Researcher: The target is a WGR domain-containing protein, possibly just one domain of it: MSLQSTSHDLYVHTYLGYQASIYVLWGASDESPTGMLVEVGKPGGTPRTLRASRQFSSSTEAILEGKVMAEQYVQNQASRA

The starting antibody Fv is: VH: EVQLVESGGGLVKPGGSLKLSCAASGFTFSDYDMSWVRQTPEKRLEWVAMITDDGDNTYYPDSVKGRFTISRDNAKNTLYLQMSSLRSEDTAMYYCAREESRKGFDYWGQGTLVTVSA VL: DIQMTQSPASQSASLGESVTITCLASQTVLDYLAWYQQKPGKSPQLLIYAADKLADGVPSRFSGSGSGTKFSFKISSLQAEDFVSYYCQQFVSDHFTFGGGTKLEIK

Modelled complex:
């Protein structure tokens, strides 16, 4: 199955040395996203999964929220160091 | 070794309340999201609550939202489920489960039985 | 919520045979799909995660496949201890859902 045949979009964000892969998820019959999942971590490490399950108005809105979630997670990790 | 031990189940009448506990050992409890999952007499598995590792966020399905409250005490390595307004359909074995990122529920307790009957 | 439709609900088979169990998701779950085994009187145990990866210590006769909305779980060369119940579960959303389960019975 090619990446183009899946019901999701993938966007990669880098922040303070962390990489966040932001997946925008689509329902079978919806014209707008139904969820978003972020995998965030340092390269070579085990990533952390973050999730939001709601209707987004657009993939742009979902990606922006995913970026905010990832950056908040990374800032919290830095404050614990 | 990872251990999760549930307690607090019992027989309760409809409309009643119970508080379940899950004692965790063998791992750094505060690093893991935790859930309660129940199994009905018909053997259906139903997730009923999740709390993030730091306790800041909780999630519930509509079937229990407003009636069940998940909480954790990371200093005591203990997970809780406060159940209120209990109904007969809440009768189930209640399991404490640890979520491992990218793996799902990698460790489960032995369960504690809740029976809601007149 | 994401509905997980698991089939069959029950299956009879003989020792040494192979069986396949299917889960259909109402929307994409990526590869965030797990399979659990449950022996009578015990809690579920993780067998397969990420749709196709074996959990530690799980025999290679167990396998998983699929992505997106359609997933399969196969047991090759059935052993006596395999005649128990199996469940799929999605964990892509923060509202986790399970399939209805499959009870495997010896002929």
């Amino acid at each position: 199955m090619s990446l183009q045949s899946t019901s999701h979009d993938l966007y990669v964000h880098t922040y303070l040395g962390y990489q966040a892969s932001i997946y925008v998820l689509w329902g079978a019959s919806d014209e707008s996203p139904t969820g978003m999942l972020v995998e965030v971590g340092k390269p070579g490490g085990t990533p952390r999964t973050l999730r939001a399950s709601r209707q987004f108005s657009s993939s742009t809105e979902a990606i922006l929220e995913g970026k905010v979630m990832a950056e908040q997670y990374v800032q919290n990790q830095a404050s614990r160091a | 070794e990872v251990q999760l031990v549930e307690s607090g189940g019992g027989l309760v009448k409809p409309g009643g309340s119970l508080k379940l506990s899950c004692a965790a050992s063998g791992f750094t409890f505060s690093d893991y999201d935790m859930s309660w999952v129940r199994q009905t007499p018909e053997k259906r598995l139903e997730w009923v609550a999740m709390i993030t590792d730091d306790g800041d966020n909780t999630y519930y399905p509509d079937s229990v939202k407003g009636r069940f409250t998940i909480s954790r005490d990371n200093a005591k390595n203990t997970l809780y489920l406060q159940m209120s307004s209990l109904r007969s359909e809440d009768t189930a074995m209640y399991y404490c489960a640890r979520e491992e990122s990218r793996k799902g529920f990698d460790y489960w307790g032995q369960g504690t039985l809740v029976t809601v009957s007149a | 919520d994401i509905q997980m439709t698991q089939s069959p609900a029950s299956q009879s088979a003989s020792l040494g045979e192979s069986v396949t169990i299917t889960c259909l998701a109402s929307q994409t779950v990526l590869d965030y799909l797990a399979w659990y085994q449950q022996k009578p009187g015990k809690s579920p145990q993780l067998l397969i995660y990420a749709a196709d990866k074996l959990a530690d210590g799980v025999p290679s006769r167990f396998s998983g496949s699929g992505s997106g909305t359609k997933f399969s779980f196969k047991i090759s060369s059935l052993q006596a201890e395999d005649f128990v119940s199996y469940y799929c579960q999605q964990f892509v959303s923060d509202h986790f859902t399970f399939g209805g389960g499959t009870k495997l019975e010896i002929k």

Where do they meet?

Modeller: Mainly on target strands bearing a hydrophobic patch (Tyr23, Leu25, Leu37) and the charged Glu39, Arg48 and Arg51. The light chain covers the patch, while the heavy chain supplies salt bridges. Numbering is sequential along each chain, and heavy or light marks an antibody residue. All structures and binding effects here are computed, not measured.

Researcher: Are heavy Asp56Ser, heavy Phe105Tyr and light Tyr32Leu together harmful or helpful?

Modeller: Harmful, the prediction says, with no reliable pose. Neither heavy position had steady target contact, but light Tyr32 in CDR-L1 lay against target Leu37 and hydrogen-bonded to Glu39 and Thr49. Leucine lacks that hydroxyl and ring, making it the likeliest cause.

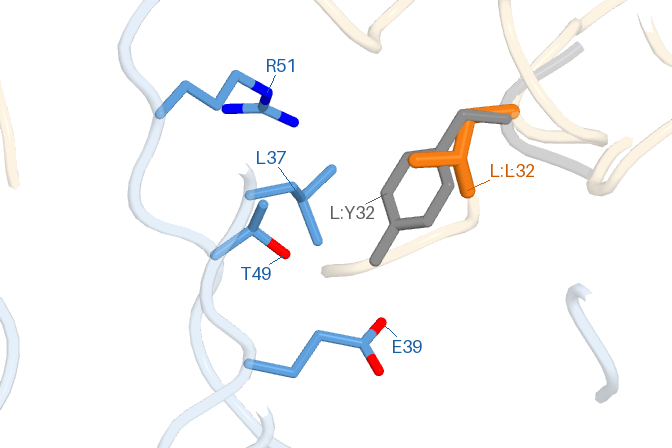
Light Tyr32Leu by target Leu37, Glu39 and Thr49, with the old side chain gray, the new orange and the target blue. Only one of the repeated predictions is pictured each time, with dashes for its possible hydrogen bonds; the discussion ignores those that don't recur across predictions.

Researcher: Should heavy Arg102Leu, light Phe91Tyr and light Val92Ser go into affinity maturation?

Modeller: No; they seem to undermine predicted binding badly, leaving the pose uncertain. Leucine cannot keep heavy Arg102's salt bridge from CDR-H3 to target Glu39, and serine is less suited than valine to target Leu37. Either could contribute.

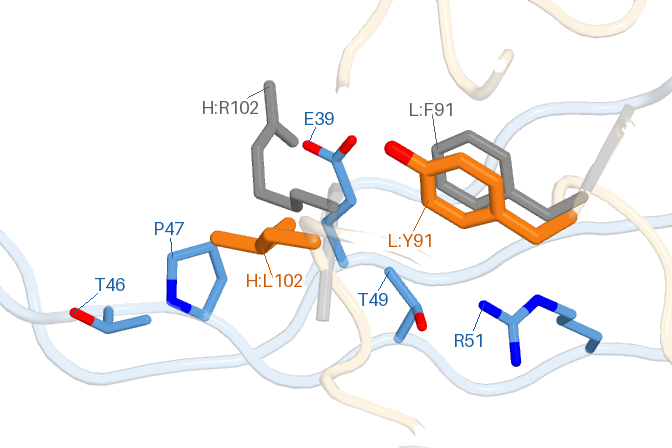
Heavy Arg102Leu and light Phe91Tyr near target Glu39, Thr49 and Arg51.

Researcher: Does light Asp94Gln make a stronger binder than the baseline, our best design so far, or a weaker one?

Modeller: Neither; predicted binding is equivalent, so the baseline stays. This CDR-L3 position keeps its contact with target Arg51 and backbone hydrogen bond to Ser53. Its other bond to Ser53 disappears, but light Ser93 gains one, perhaps compensating.

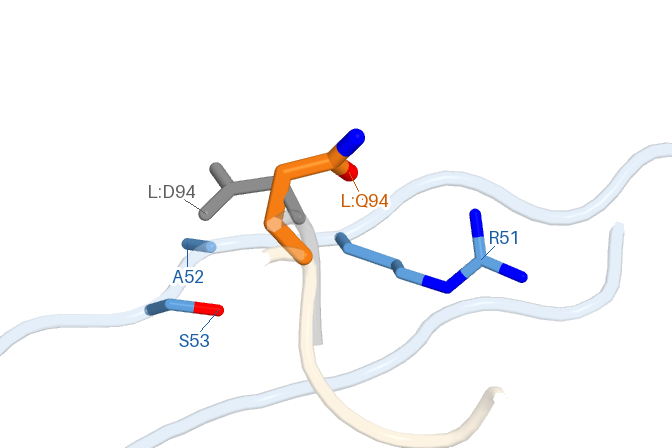
Light Asp94Gln beside target Arg51 and Ser53.

Researcher: Do light Leu30Tyr and light Phe96Leu hurt or help?

Modeller: They hurt, in the model, and the placement becomes unreliable. Light Leu30 nestled against target His8, Tyr23 and Leu25, while light Phe96 lay against Arg51. Aromatic rings suit arginine's flat end, but this round cannot separate the substitutions.

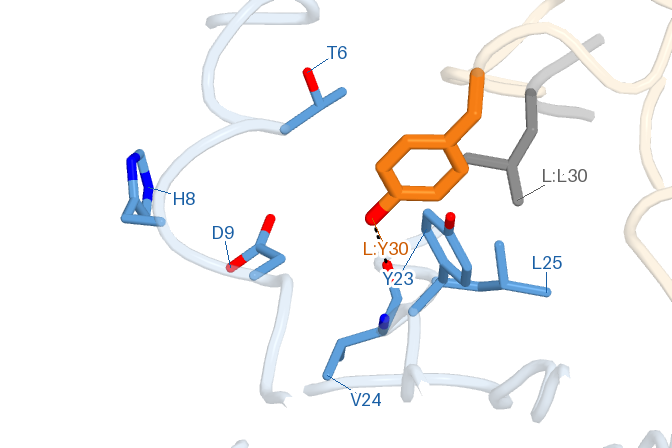
Light Leu30Tyr near target His8, Tyr23 and Leu25.

Researcher: Should we adopt light Ser93Pro with light Asp94Lys?

Modeller: No; predicted binding falls. Proline gains contact with target Leu37 and Arg51, but lysine loses position 94's hydrogen bonds to Ser53. Heavy Asp33's salt bridge to target Arg48 also goes. A reshaped loop or a positive charge near Arg51 could be responsible.

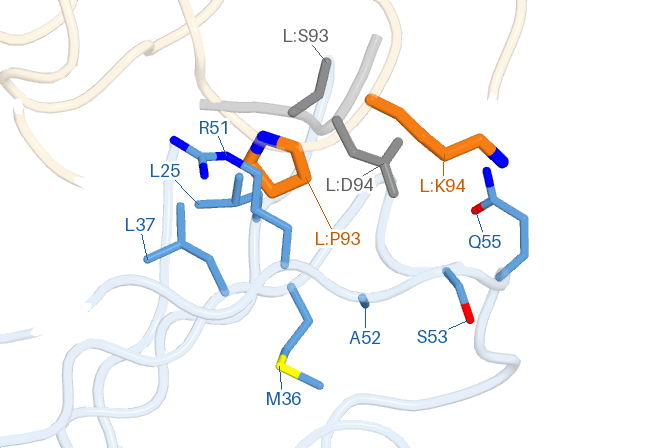
Light Ser93Pro and Asp94Lys near target Leu37, Arg51 and Ser53.

Researcher: Stronger or weaker with light Leu30Phe, Tyr32Arg and Phe91Leu?

Modeller: Much weaker, by prediction, without a trustworthy pose. Both CDR-L1 contacts change together. Arginine might pair with target Glu39, but is probably a poor replacement for a ring against Leu37.

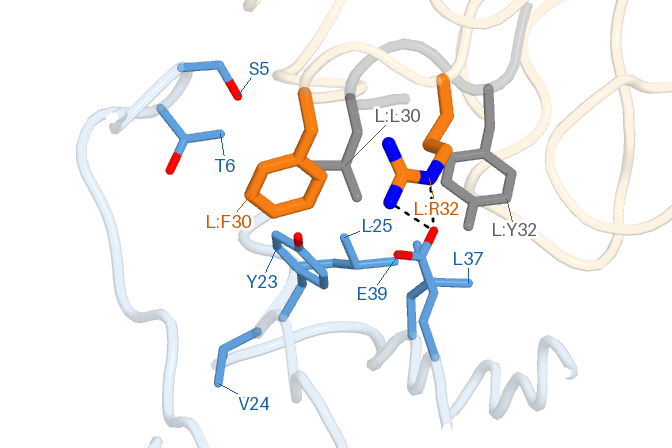
Light Leu30Phe and Tyr32Arg near target Tyr23, Leu25, Leu37 and Glu39.

Researcher: Is light Leu30Tyr with light Tyr32Phe harmful or helpful?

Modeller: Neither, apparently; predicted binding holds, and so does the baseline. Phenylalanine keeps contact with target Leu37 but loses the hydrogen bonds to Glu39 and Thr49. Light Tyr30 bonds to the target backbone at Asp9 and Val24, possibly offsetting that. Tyrosine can therefore fit at 30, at least in this pairing.

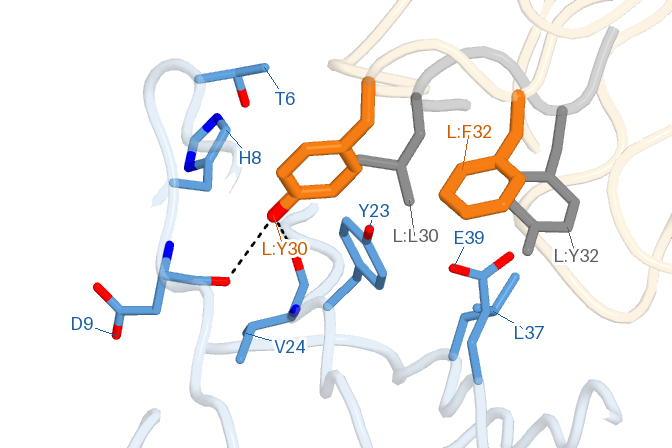
Light Leu30Tyr and Tyr32Phe near target Asp9, Val24, Leu37 and Glu39.

Researcher: Should heavy Arg102Lys and light Phe91Ser go forward?

Modeller: Yes; they boost predicted binding and become the baseline. Lysine preserves the salt bridge to target Glu39, serine preserves the backbone hydrogen bond to Arg51, and light Ser93 gains a bond to target Ser53. Smaller side chains may let the loops settle better, though neither substitution is tested alone.

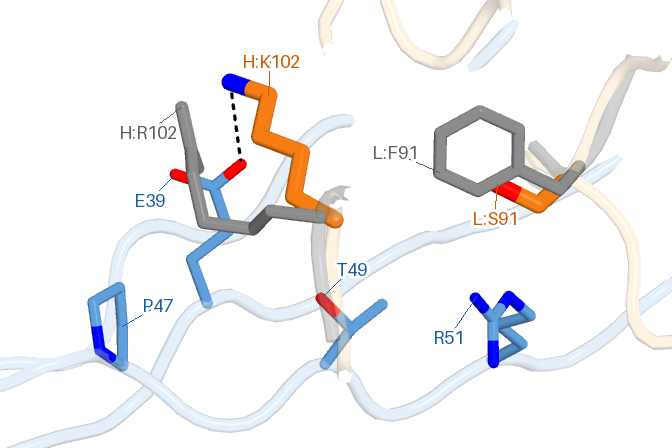
Heavy Arg102Lys and light Phe91Ser near target Glu39 and Arg51.

Researcher: Do light Tyr32Trp, Ser91Gly and Ser93Phe give a stronger binder or a weaker one?

Modeller: A far weaker one, as modelled, with no dependable placement. Tryptophan lacks the hydroxyl suited to target Glu39 and Thr49, phenylalanine lacks the one suited to Ser53, and glycine may loosen CDR-L3. Any could matter.

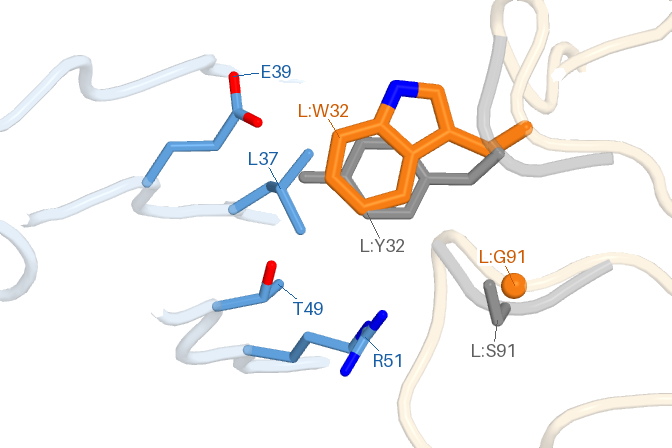
Light Tyr32Trp and Ser91Gly near target Glu39, Thr49 and Arg51.

Researcher: Are light Ser91Thr and Val92Ser harmful or helpful?

Modeller: Harmful, according to the prediction. Threonine keeps the backbone bond to target Arg51, but serine only grazes Leu37, where valine sat snugly. A polar group may suit that hydrophobic spot poorly, or threonine's branch may crowd the loop.

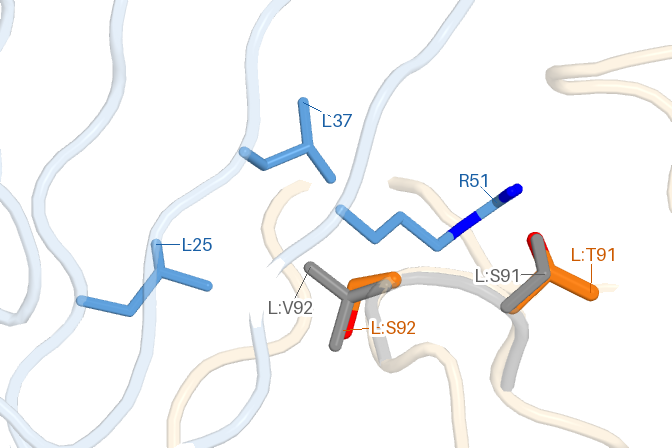
Light Ser91Thr and Val92Ser near target Leu37 and Arg51.

Researcher: Should we take up heavy Asp33Leu, light Ser91Tyr and light Asp94Phe?

Modeller: No; predicted binding drops sharply. Both light positions keep their backbone bonds, but leucine in CDR-H1 forfeits the salt bridge to target Arg48. Light Val92 and Phe96 also lose contact, and light Asp31 approaches the like-charged target Glu39. The new rings may be distorting the fit.

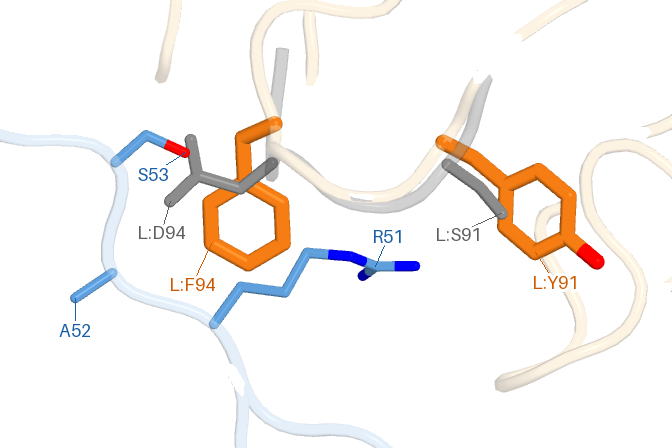
Light Ser91Tyr and Asp94Phe near target Arg51 and Ser53.

Researcher: Is heavy Thr52Leu stronger or weaker than the baseline?

Modeller: Stronger, by prediction, and it is carried forward. The contacts don't explain it: neither residue steadily touches the target, and light Ser93 loses its bond to target Ser53. Leucine might support CDR-H2, where neighbouring heavy Asp53 pairs with target Arg48.

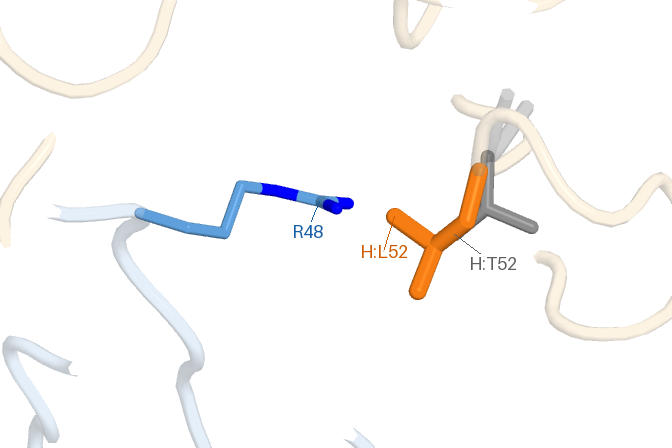
Heavy Thr52Leu near target Arg48.

Researcher: Does light Leu30Asp harm or help?

Modeller: It greatly harms predicted binding. Aspartate abandons target His8, Tyr23 and Leu25, the pose shifts, and heavy Lys102 loses its salt bridge to target Glu39. New hydrogen bonds elsewhere don't compensate. A short, charged side chain seems ill suited to this largely hydrophobic surface.

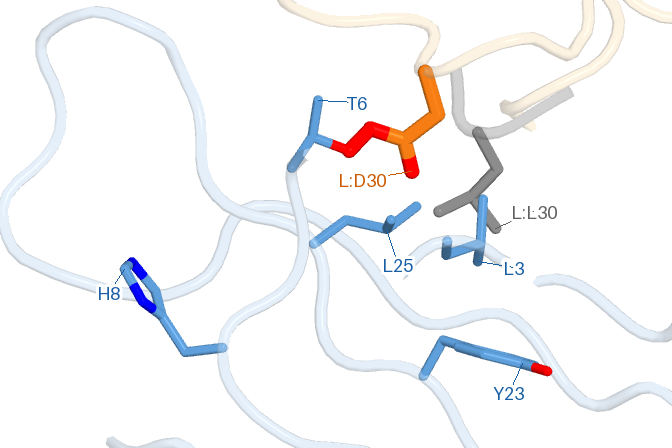
Light Leu30Asp near target His8, Tyr23 and Leu25.

Researcher: Do light Val92Glu and Phe96Glu belong in the design?

Modeller: No; expected binding is far poorer and the pose unresolved. Target Arg51 might seem to invite acids, but it already pairs with heavy Glu99. These substitutions replace nonpolar contacts with Leu37 and Arg51 by charges that are probably costly to bury.

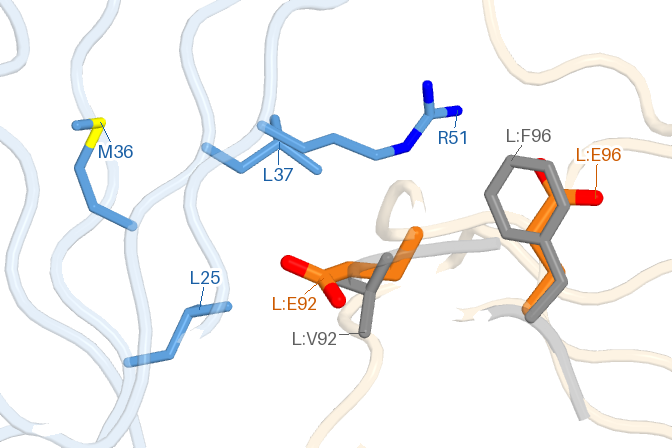
Light Val92Glu and Phe96Glu, laid onto the earlier pose, near target Leu37 and Arg51.

Researcher: Stronger or weaker with light Ser93Ala?

Modeller: Neither; it is predicted to bind equivalently and is not kept. Both residues merely brush target Arg51 and Ser53, so the hydroxyl seems dispensable here.

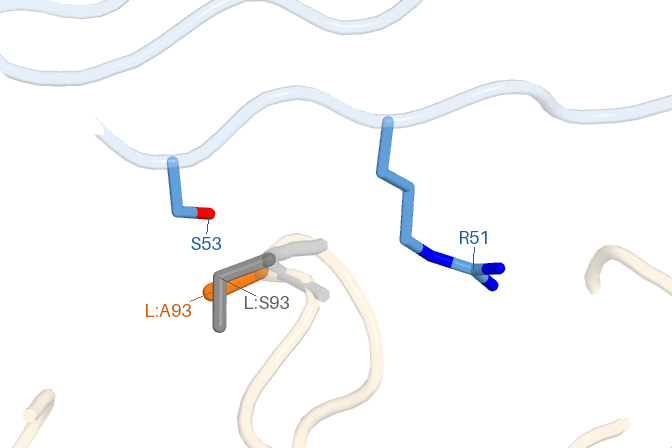
Light Ser93Ala beside target Arg51 and Ser53.

Researcher: Is heavy Leu52Ala harmful or helpful?

Modeller: Harmful, the model suggests, so leucine stays. Alanine makes no steady target contact either, although light Asp94 loses some contact with target Ser53. With leucine ahead of both threonine and alanine, hydrophobic bulk may help indirectly.

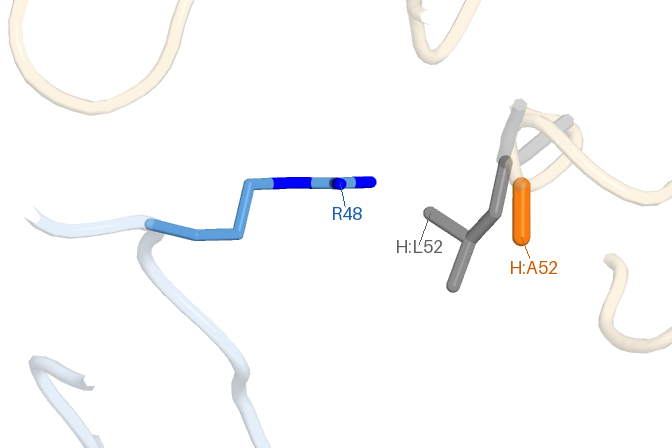
Heavy Leu52Ala near target Arg48.

Researcher: Should light Val92Ala, Asp94Ile and His95Pro go forward?

Modeller: Yes; predicted binding improves, making this the baseline. Isoleucine keeps the Arg51 contact and the backbone bond to target Ser53, while losing the other bond. Alanine only skims target Leu37, so close contact there appears optional. Proline, like histidine, has no steady target contact but may stiffen CDR-L3. The contacts don't reveal which substitution helps.

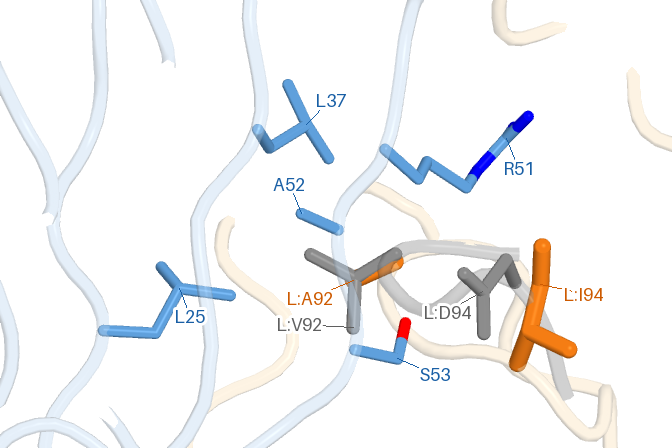
Light Val92Ala and Asp94Ile near target Leu37, Arg51 and Ser53.

Researcher: Do heavy Asp53Ser and light Ala92Glu make it stronger or weaker?

Modeller: Much weaker, by prediction, with no settled pose. Serine gives up a salt bridge to target Arg48, and glutamate again puts a charge by Leu25 and Leu37. Both are plausible causes.

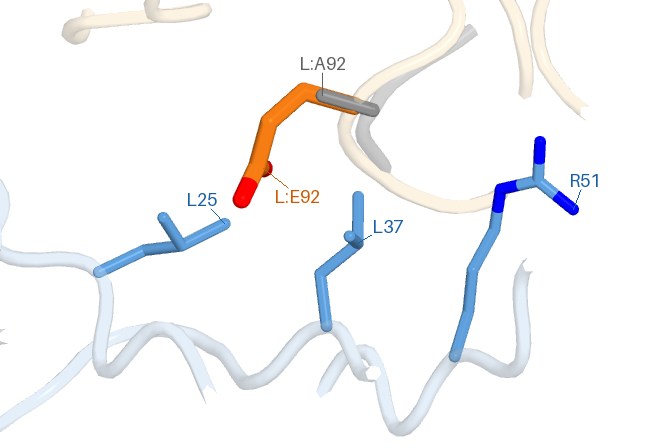
Light Ala92Glu, laid onto the earlier pose, near target Leu25, Leu37 and Arg51.

Researcher: Which design is best overall?

Modeller: The one with heavy Thr52Leu and Arg102Lys plus light Phe91Ser, Val92Ala, Asp94Ile and His95Pro. Its modelled interface is confident, and its predicted binding far exceeds the start's: VH: EVQLVESGGGLVKPGGSLKLSCAASGFTFSDYDMSWVRQTPEKRLEWVAMILDDGDNTYYPDSVKGRFTISRDNAKNTLYLQMSSLRSEDTAMYYCAREESKKGFDYWGQGTLVTVSA VL: DIQMTQSPASQSASLGESVTITCLASQTVLDYLAWYQQKPGKSPQLLIYAADKLADGVPSRFSGSGSGTKFSFKISSLQAEDFVSYYCQQSASIPFTFGGGTKLEIK

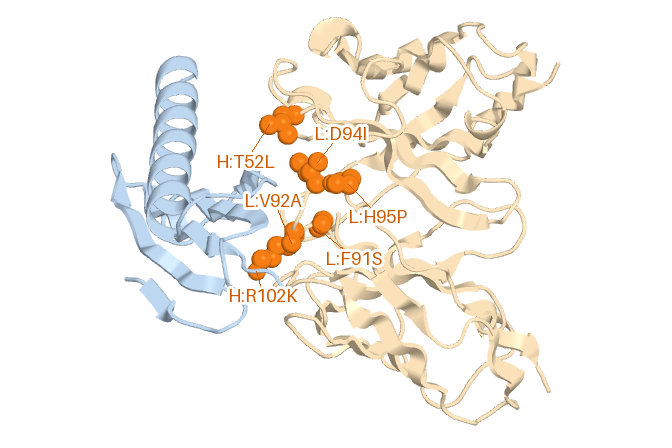
The final complex, target pale blue and binder pale orange, with side chains that differ from the start as orange spheres.

Researcher: What does this target want from a binder?

Modeller: The predictions favor complementary charges on the heavy chain: Asp33 and Asp53 for target Arg48, Glu99 for Arg51, and a positive residue at 102 for Glu39. Leucine is preferred at heavy 52, despite lacking steady contact.

On the light chain, they favor leucine at 30 against the hydrophobic patch, with tyrosine a possible alternative, and an aromatic residue at 32, where tyrosine also bonds to target Glu39 and Thr49. Light Phe96 lies against Arg51. Light 91 and 94 hydrogen-bond through their backbones, and the best combination has serine at 91, a small nonpolar residue at 92, isoleucine at 94 and proline at 95.

They argue against aspartate at light 30 and, less certainly because those substitutions come in groups, against acids at light 92 or 96 and against losing the heavy chain's salt bridges.